The starting design was a nanobody that sat against a mostly helical, acidic face of Immunity protein 70 from Bacillales, holding on mainly through its CDR2 and CDR3 loops.

Target sequence: MITANEILSIIGDGTFLGRVFNKDVDWDAELDARDEAEFDQTWSSSYNKLEAIDPSEGTVIHEIRETVFKQTFQITQSPDLAGYVSDDFGLIAKAFENKIDIEFVNHLWDSYRKGSFPR

Starting nanobody: EVQLVESGGGLVQAGGSLRLFCAASGFTFGDYMMAWLRQAPGKRREWVADINEFGYPSYADSVKDRFTISRDNAKNTVSLQMNSLKPEDTAIYFCARFSRTNYRKRRRNVEDIEYWGQGTQVTVSS

Here is the predicted structure of the unmutated complex.
Amino acid sequence: MITANEILSIIGDGTFLGRVFNKDVDWDAELDARDEAEFDQTWSSSYNKLEAIDPSEGTVIHEIRETVFKQTFQITQSPDLAGYVSDDFGLIAKAFENKIDIEFVNHLWDSYRKGSFPR
Amino acid sequence: EVQLVESGGGLVQAGGSLRLFCAASGFTFGDYMMAWLRQAPGKRREWVADINEFGYPSYADSVKDRFTISRDNAKNTVSLQMNSLKPEDTAIYFCARFSRTNYRKRRRNVEDIEYWGQGTQVTVSS
């Protein structure tokens, strides 16, 4: 598991998220898939587990979320998509900083590493 | 305790302008998306505009290009500049905080909002 600071370093120059989002994809359809009950419930369950362990955000996680939002918005011009991605990175960074192994969260991170938006 | 206090409402003629303010306390303001809602007489409360923790705004179609939402994280305030006001803008306007710093389009509705203030009346005369 990498740290929140390592995530911030990985996303720093924008090429990481560029590989994910600089594509001709119907992002509204992708967001519809994210809103389906199974995915949404698993995301919310993972979030609630991590909040019970550590309710704080901290400066580094906040900076990750802001960086991710701005980069995704710049690439896609979609504030809704940027919000989903920012929330994902907040979840990933919190799990990794606290060294909590959640299969769903690891799947989110693995999808982004492979250049795909998790759905 | 979370407190949201609206001000700046009043009576204005159609075509006029008003600026609403919301003072927030009892939570870490910079971590939350903030919104303005409104409720016209005999109607349900509706979403008007929101602004996320990073300063990016969104607007309902009915107010787009006429209203501007902004926030000041140093002063814990959110404001709504309302221009070109119409009689149909007459409502009680509420400052609101989303239950999460979650910016999901499909979840942006009144049921996702846990806290809102007492409201401030805006009346637009024809």

In CDR2, Phe54 and Tyr56 lay against the target's Phe69 and its neighbours, while Glu53 formed a salt bridge with target Arg65. In CDR3, Arg104, Arg106 and Arg108 paired with target aspartates. Residues are numbered sequentially along each chain, with no antibody numbering scheme.

Nothing here was measured: every structure is a prediction, and every effect on binding reflects how the model rated that interface.

The first mutant, F54Q with K105F, scored far below the starting design. Phe54 had rested on the target's Arg65, Glu66 and Phe69, while Lys105 only grazed Tyr84. The mutant could not be placed reliably, so the lost ring at 54 is only a plausible cause.

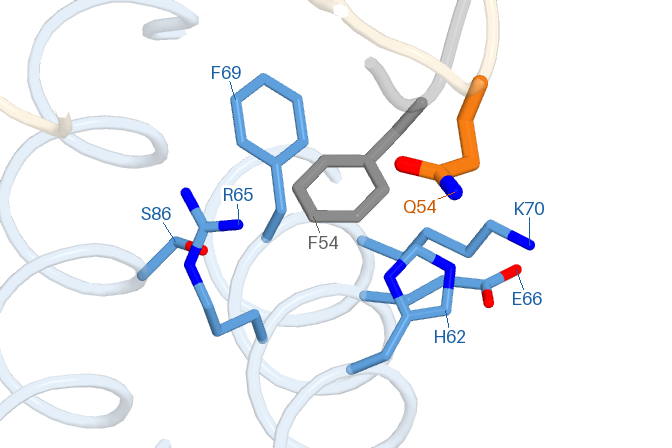
F54Q near target Arg65, Glu66 and Phe69, with the old side chain gray, the new one orange and target residues blue. The close-ups each come from a single predicted structure, whose polar contacts are dashed; a bond that most other predictions lack is treated as absent in the text.

Y56E with Y103R also ranked far lower. Tyr56 had covered target Phe69 and Phe73, and Tyr103 had touched Gly83. No dependable pose emerged, though a charged glutamate would be an awkward partner for those phenyl rings.

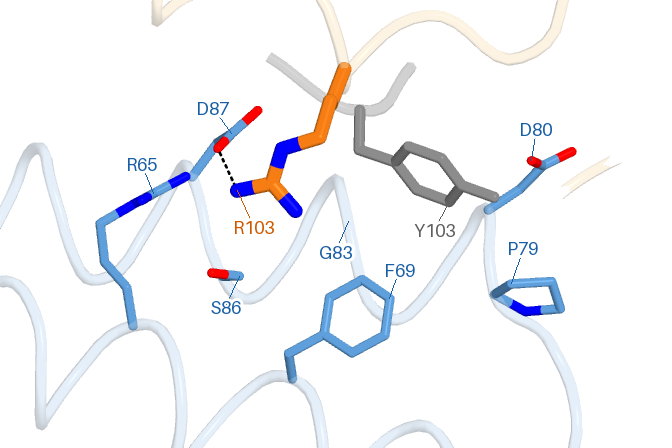
Y103R near target Asp80, Gly83 and Asp87.

Combining G55D with Y103R increased predicted affinity, making this the best design so far. Position 55 made no stable contact before or after, but Arg103 formed salt bridges with target Asp40 and Asp87 and lay along Trp43 and Tyr84. Arginine suits such a mix of acids and rings, and its presence here points to Y56E as the previous mutant's problem.

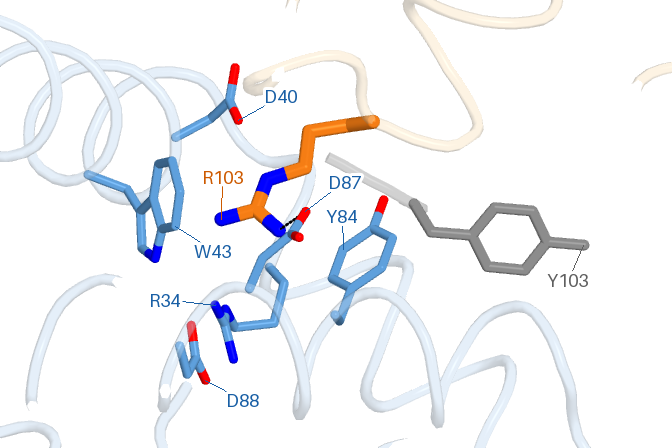
Y103R among target Asp40, Trp43, Tyr84 and Asp87, with the old binder laid onto the new pose.

With F98I and R106Q added, the modelled interface improved, and both swaps were kept. Neither position held a lasting target contact in the parent or the mutant, so direct contacts do not explain the gain. Elsewhere, the binder's Arg104 picked up a salt bridge to target Asp80.

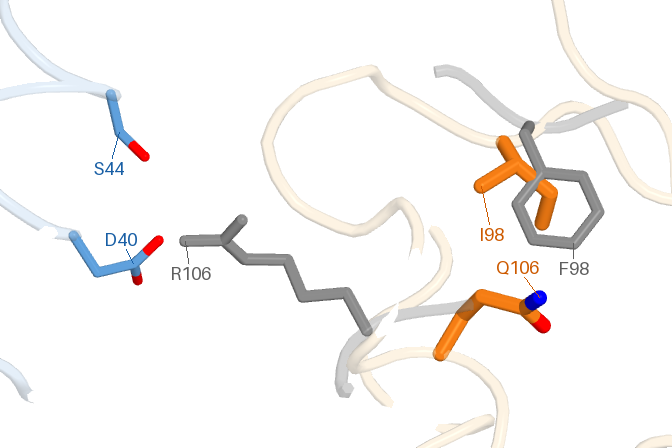
R106Q and F98I, shown with target Asp40 and Ser44.

N52L with F54E was predicted to diminish binding sharply. Asn52 and Phe54 had both leaned on target Phe69, and the mutant found no convincing placement. Glutamate at 54 removes a ring and would bring negative charge near target Glu66, although the leucine may share the blame.

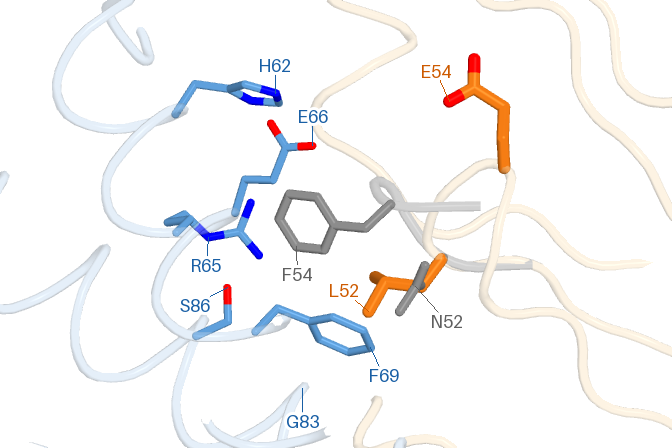
F54E and N52L near target Glu66 and Phe69, with the mutant laid onto the earlier design's pose.

The mutant carrying D31H and F54H scored below the best design so far. His31 still touched target Glu57, without aspartate's like charge. His54 stayed on Arg65, Glu66 and Phe69 and added hydrogen bonds to Glu66 and Ser86, but lost His62. Those polar contacts may have been a poor exchange for a more hydrophobic ring.

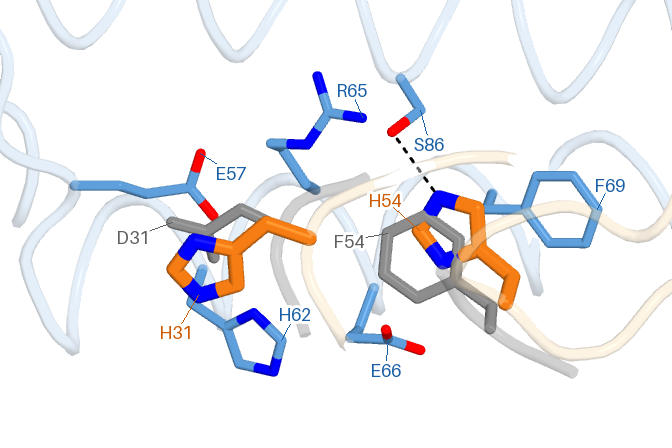
F54H and D31H with target Glu57, Glu66, Phe69 and Ser86.

Predicted affinity decreased steeply with Y56R and R107N. The swaps removed Tyr56's ring from target Phe69 and Phe73 and took away the arginine that paired with Asp80. With no trustworthy pose for the mutant, either loss could be responsible.

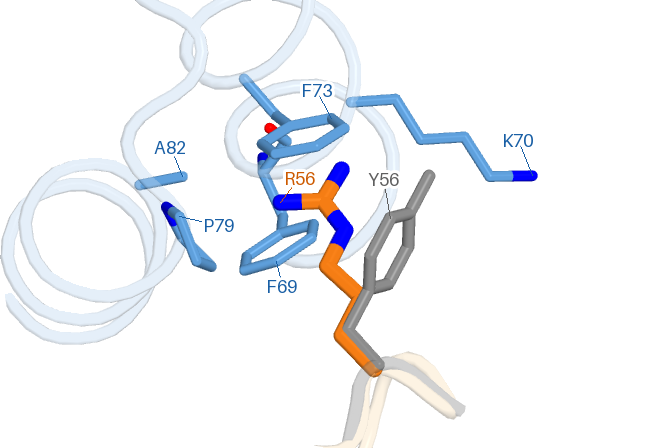
Y56R near target Phe69, Phe73 and Pro79, with the mutant laid onto the earlier design's pose.

E53W with R103G ranked far lower. Trp53 lay against target Arg65 and Gly83 but could not replace glutamate's salt bridge to Arg65. Gly103 made a backbone hydrogen bond to target Asp40, where arginine had paired with Asp87. Giving up these charge pairs probably cost more than the new contacts returned.

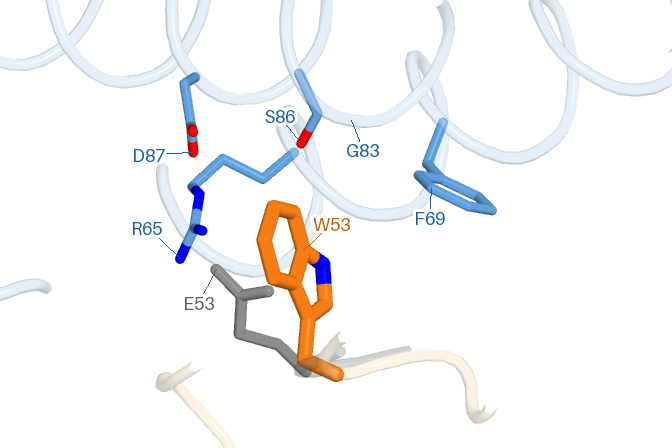
E53W beside target Arg65, Gly83 and Asp87.

Swapping in N52V and F54W left predicted affinity about the same, and neither was kept. Val52 still touched target Phe69, while Trp54 covered phenylalanine's old footprint, reached Ser86 and hydrogen-bonded to His62. The site seemed to have room for a larger ring.

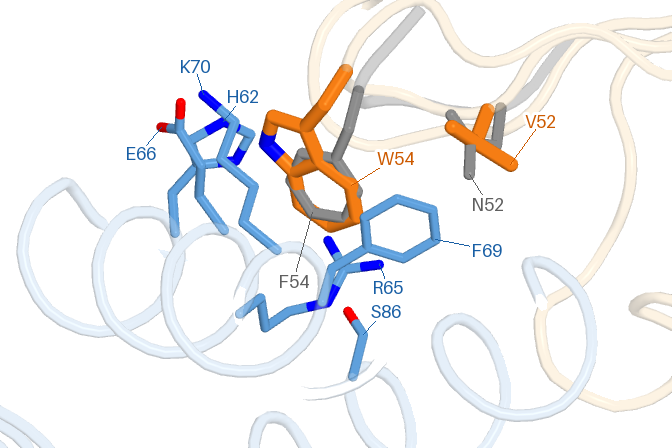
F54W and N52V against target His62, Arg65, Glu66 and Phe69.

D31G with N52S scored level with the best design so far and was set aside. Gly31 removed a like charge near target Glu57, but also the contact there, and merely brushed Arg65. Ser52 stayed against Phe69, suggesting that position 52 accepts several small side chains.

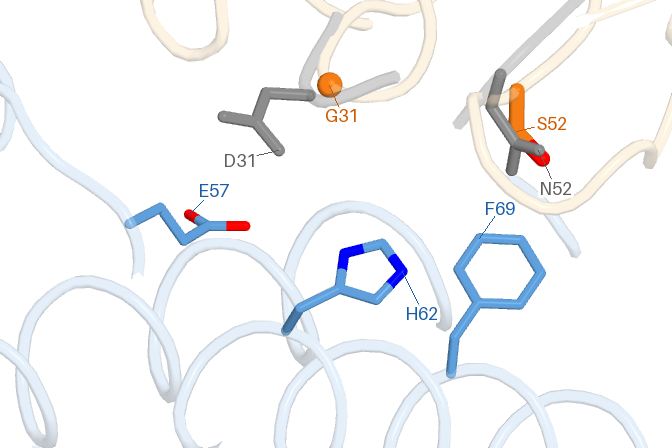
D31G and N52S with target Glu57, His62 and Phe69.

The ranking hardly moved for F54Y with T101V, so these were not adopted either. Tyr54 held on to target Glu66 and Phe69 while losing His62 and Arg65. Val101, similar in shape to threonine, met the same target residues: Trp43, Ser44 and Tyr47.

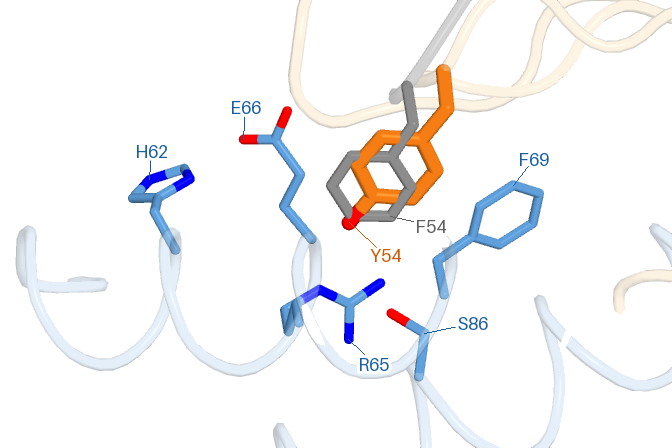
F54Y near target His62, Arg65, Glu66 and Phe69.

With T101S and R103P, the modelled interface deteriorated badly. The smaller Ser101 only skimmed target Trp43 and Ser44, and Pro103 made no consistent contact in place of the salt bridge to Asp87. Proline may also have bent the loop unfavorably at this position.

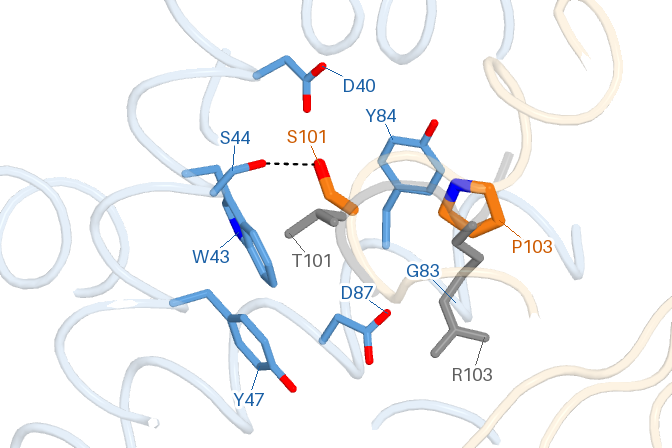
T101S and R103P near target Trp43, Ser44, Tyr47 and Asp87.

R100K with R104Y was predicted to diminish binding. Lys100 kept only target Tyr47 from arginine's broad set of contacts, losing a salt bridge to Glu57 despite carrying the same charge. Tyr104 lay on Asp80, Gly83 and Tyr84, but a neutral ring could not reproduce Arg104's salt bridges to Asp32, Asp35 and Asp80.

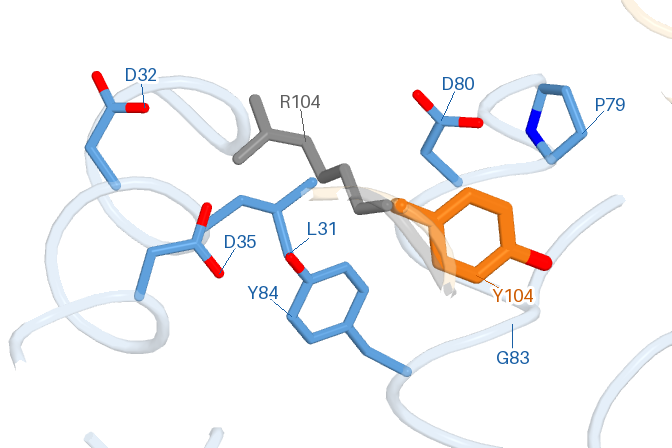
R104Y among target Asp32, Asp35, Asp80 and Tyr84.

T101P with N102F ranked higher and became the best design so far. Pro101 retained only target Trp43 from threonine's contacts. Where Asn102 had no regular partner, Phe102 settled onto target Asp80, Gly83 and Tyr84, with a backbone hydrogen bond to Asp87. Nearby, the binder's Arg103 moved its salt bridge from Asp87 to Asp40, and Arg104 traded one with Asp80 for one with Asp28. The ring may fill space above the tiny Gly83 while proline stiffens the loop, but neither swap was tested alone.

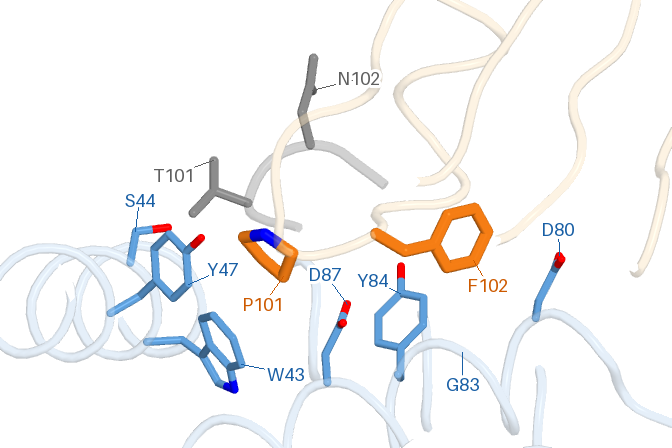
T101P and N102F with target Trp43, Asp80, Gly83 and Tyr84.

On that background, D31L with M33A made no real difference to predicted binding and was not retained. Leu31 touched target Glu57 and His62, shedding both aspartate's like-charge pairing and its hydrogen bond, changes that may have cancelled out. Position 33 had no stable contact either way.

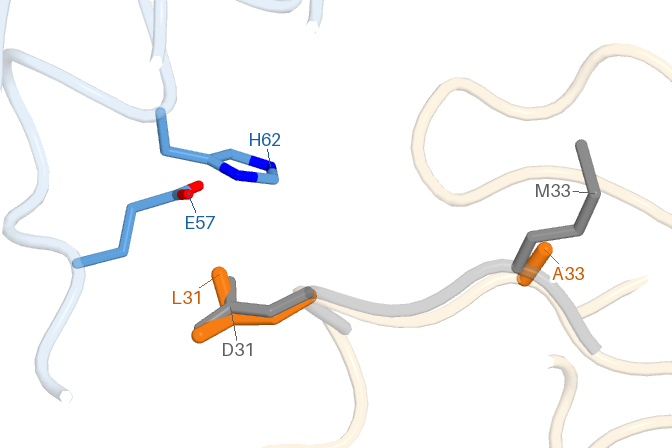
D31L and M33A with target Glu57 and His62.

R100D with R107Y scored far below the best design so far. The salt bridges to target Glu57 and Asp80 vanished, leaving Asp100 just grazing Tyr47 and Tyr107 without a steady partner. The pose also shifted, taking the binder's Phe102 off Asp80 and Gly83. Removing positive charge and adding an acid likely suited this acidic surface poorly.

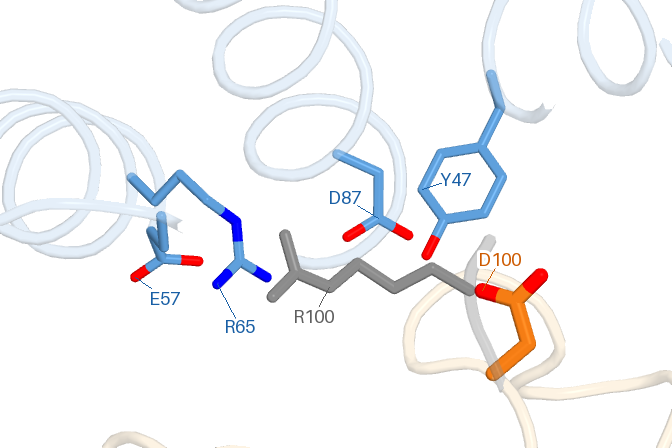
R100D near target Tyr47, Glu57, Arg65 and Asp87.

E53L with R103A decreased predicted affinity. Leu53 touched target His62 instead of pairing with Arg65. Ala103 reached Tyr84 and made a backbone hydrogen bond to Asp87, but gave up arginine's salt bridge to Asp40 and hydrogen bond to Ser44. Again, neutral contacts seemed not to make up for lost charge pairs.

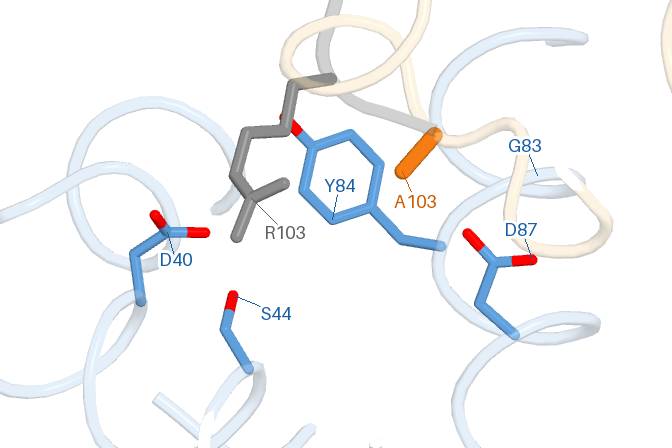
R103A among target Asp40, Ser44, Tyr84 and Asp87.

The best design overall carried G55D, F98I, T101P, N102F, Y103R and R106Q. It ranked far above the start, and its interface was predicted with confidence.

Final nanobody: EVQLVESGGGLVQAGGSLRLFCAASGFTFGDYMMAWLRQAPGKRREWVADINEFDYPSYADSVKDRFTISRDNAKNTVSLQMNSLKPEDTAIYFCARISRPFRRKQRRNVEDIEYWGQGTQVTVSS

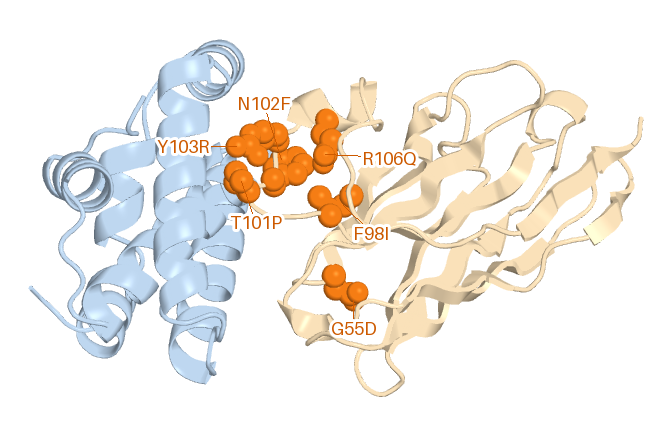
The final complex, with the target pale blue, the binder pale orange and side chains that differ from the start as orange spheres.

For this target, the predictions favor a binder that combines aromatic rings with well-placed arginines. In CDR2, that means a largely hydrophobic ring at 54 (phenylalanine, tyrosine or tryptophan) and tyrosine at 56, covering the target's Phe69 and Phe73, with Glu53 facing Arg65. In CDR3, they favor Pro101 together with Phe102, set against target Trp43, Gly83 and Tyr84. Around that pair, arginines meet the target's acids: 100 with Glu57, 103 with Asp40 or Asp87, 104 with Asp28 and Asp32, and 107 with Asp80.

Binder positions 31 and 33 looked forgiving, as did 52 for small side chains. Because the swaps came in pairs, all these preferences remain inferences. The predictions argue against replacing the rings at 54 or 56 with strongly polar or charged side chains, and against giving up the salt bridges of Glu53 and the interface arginines.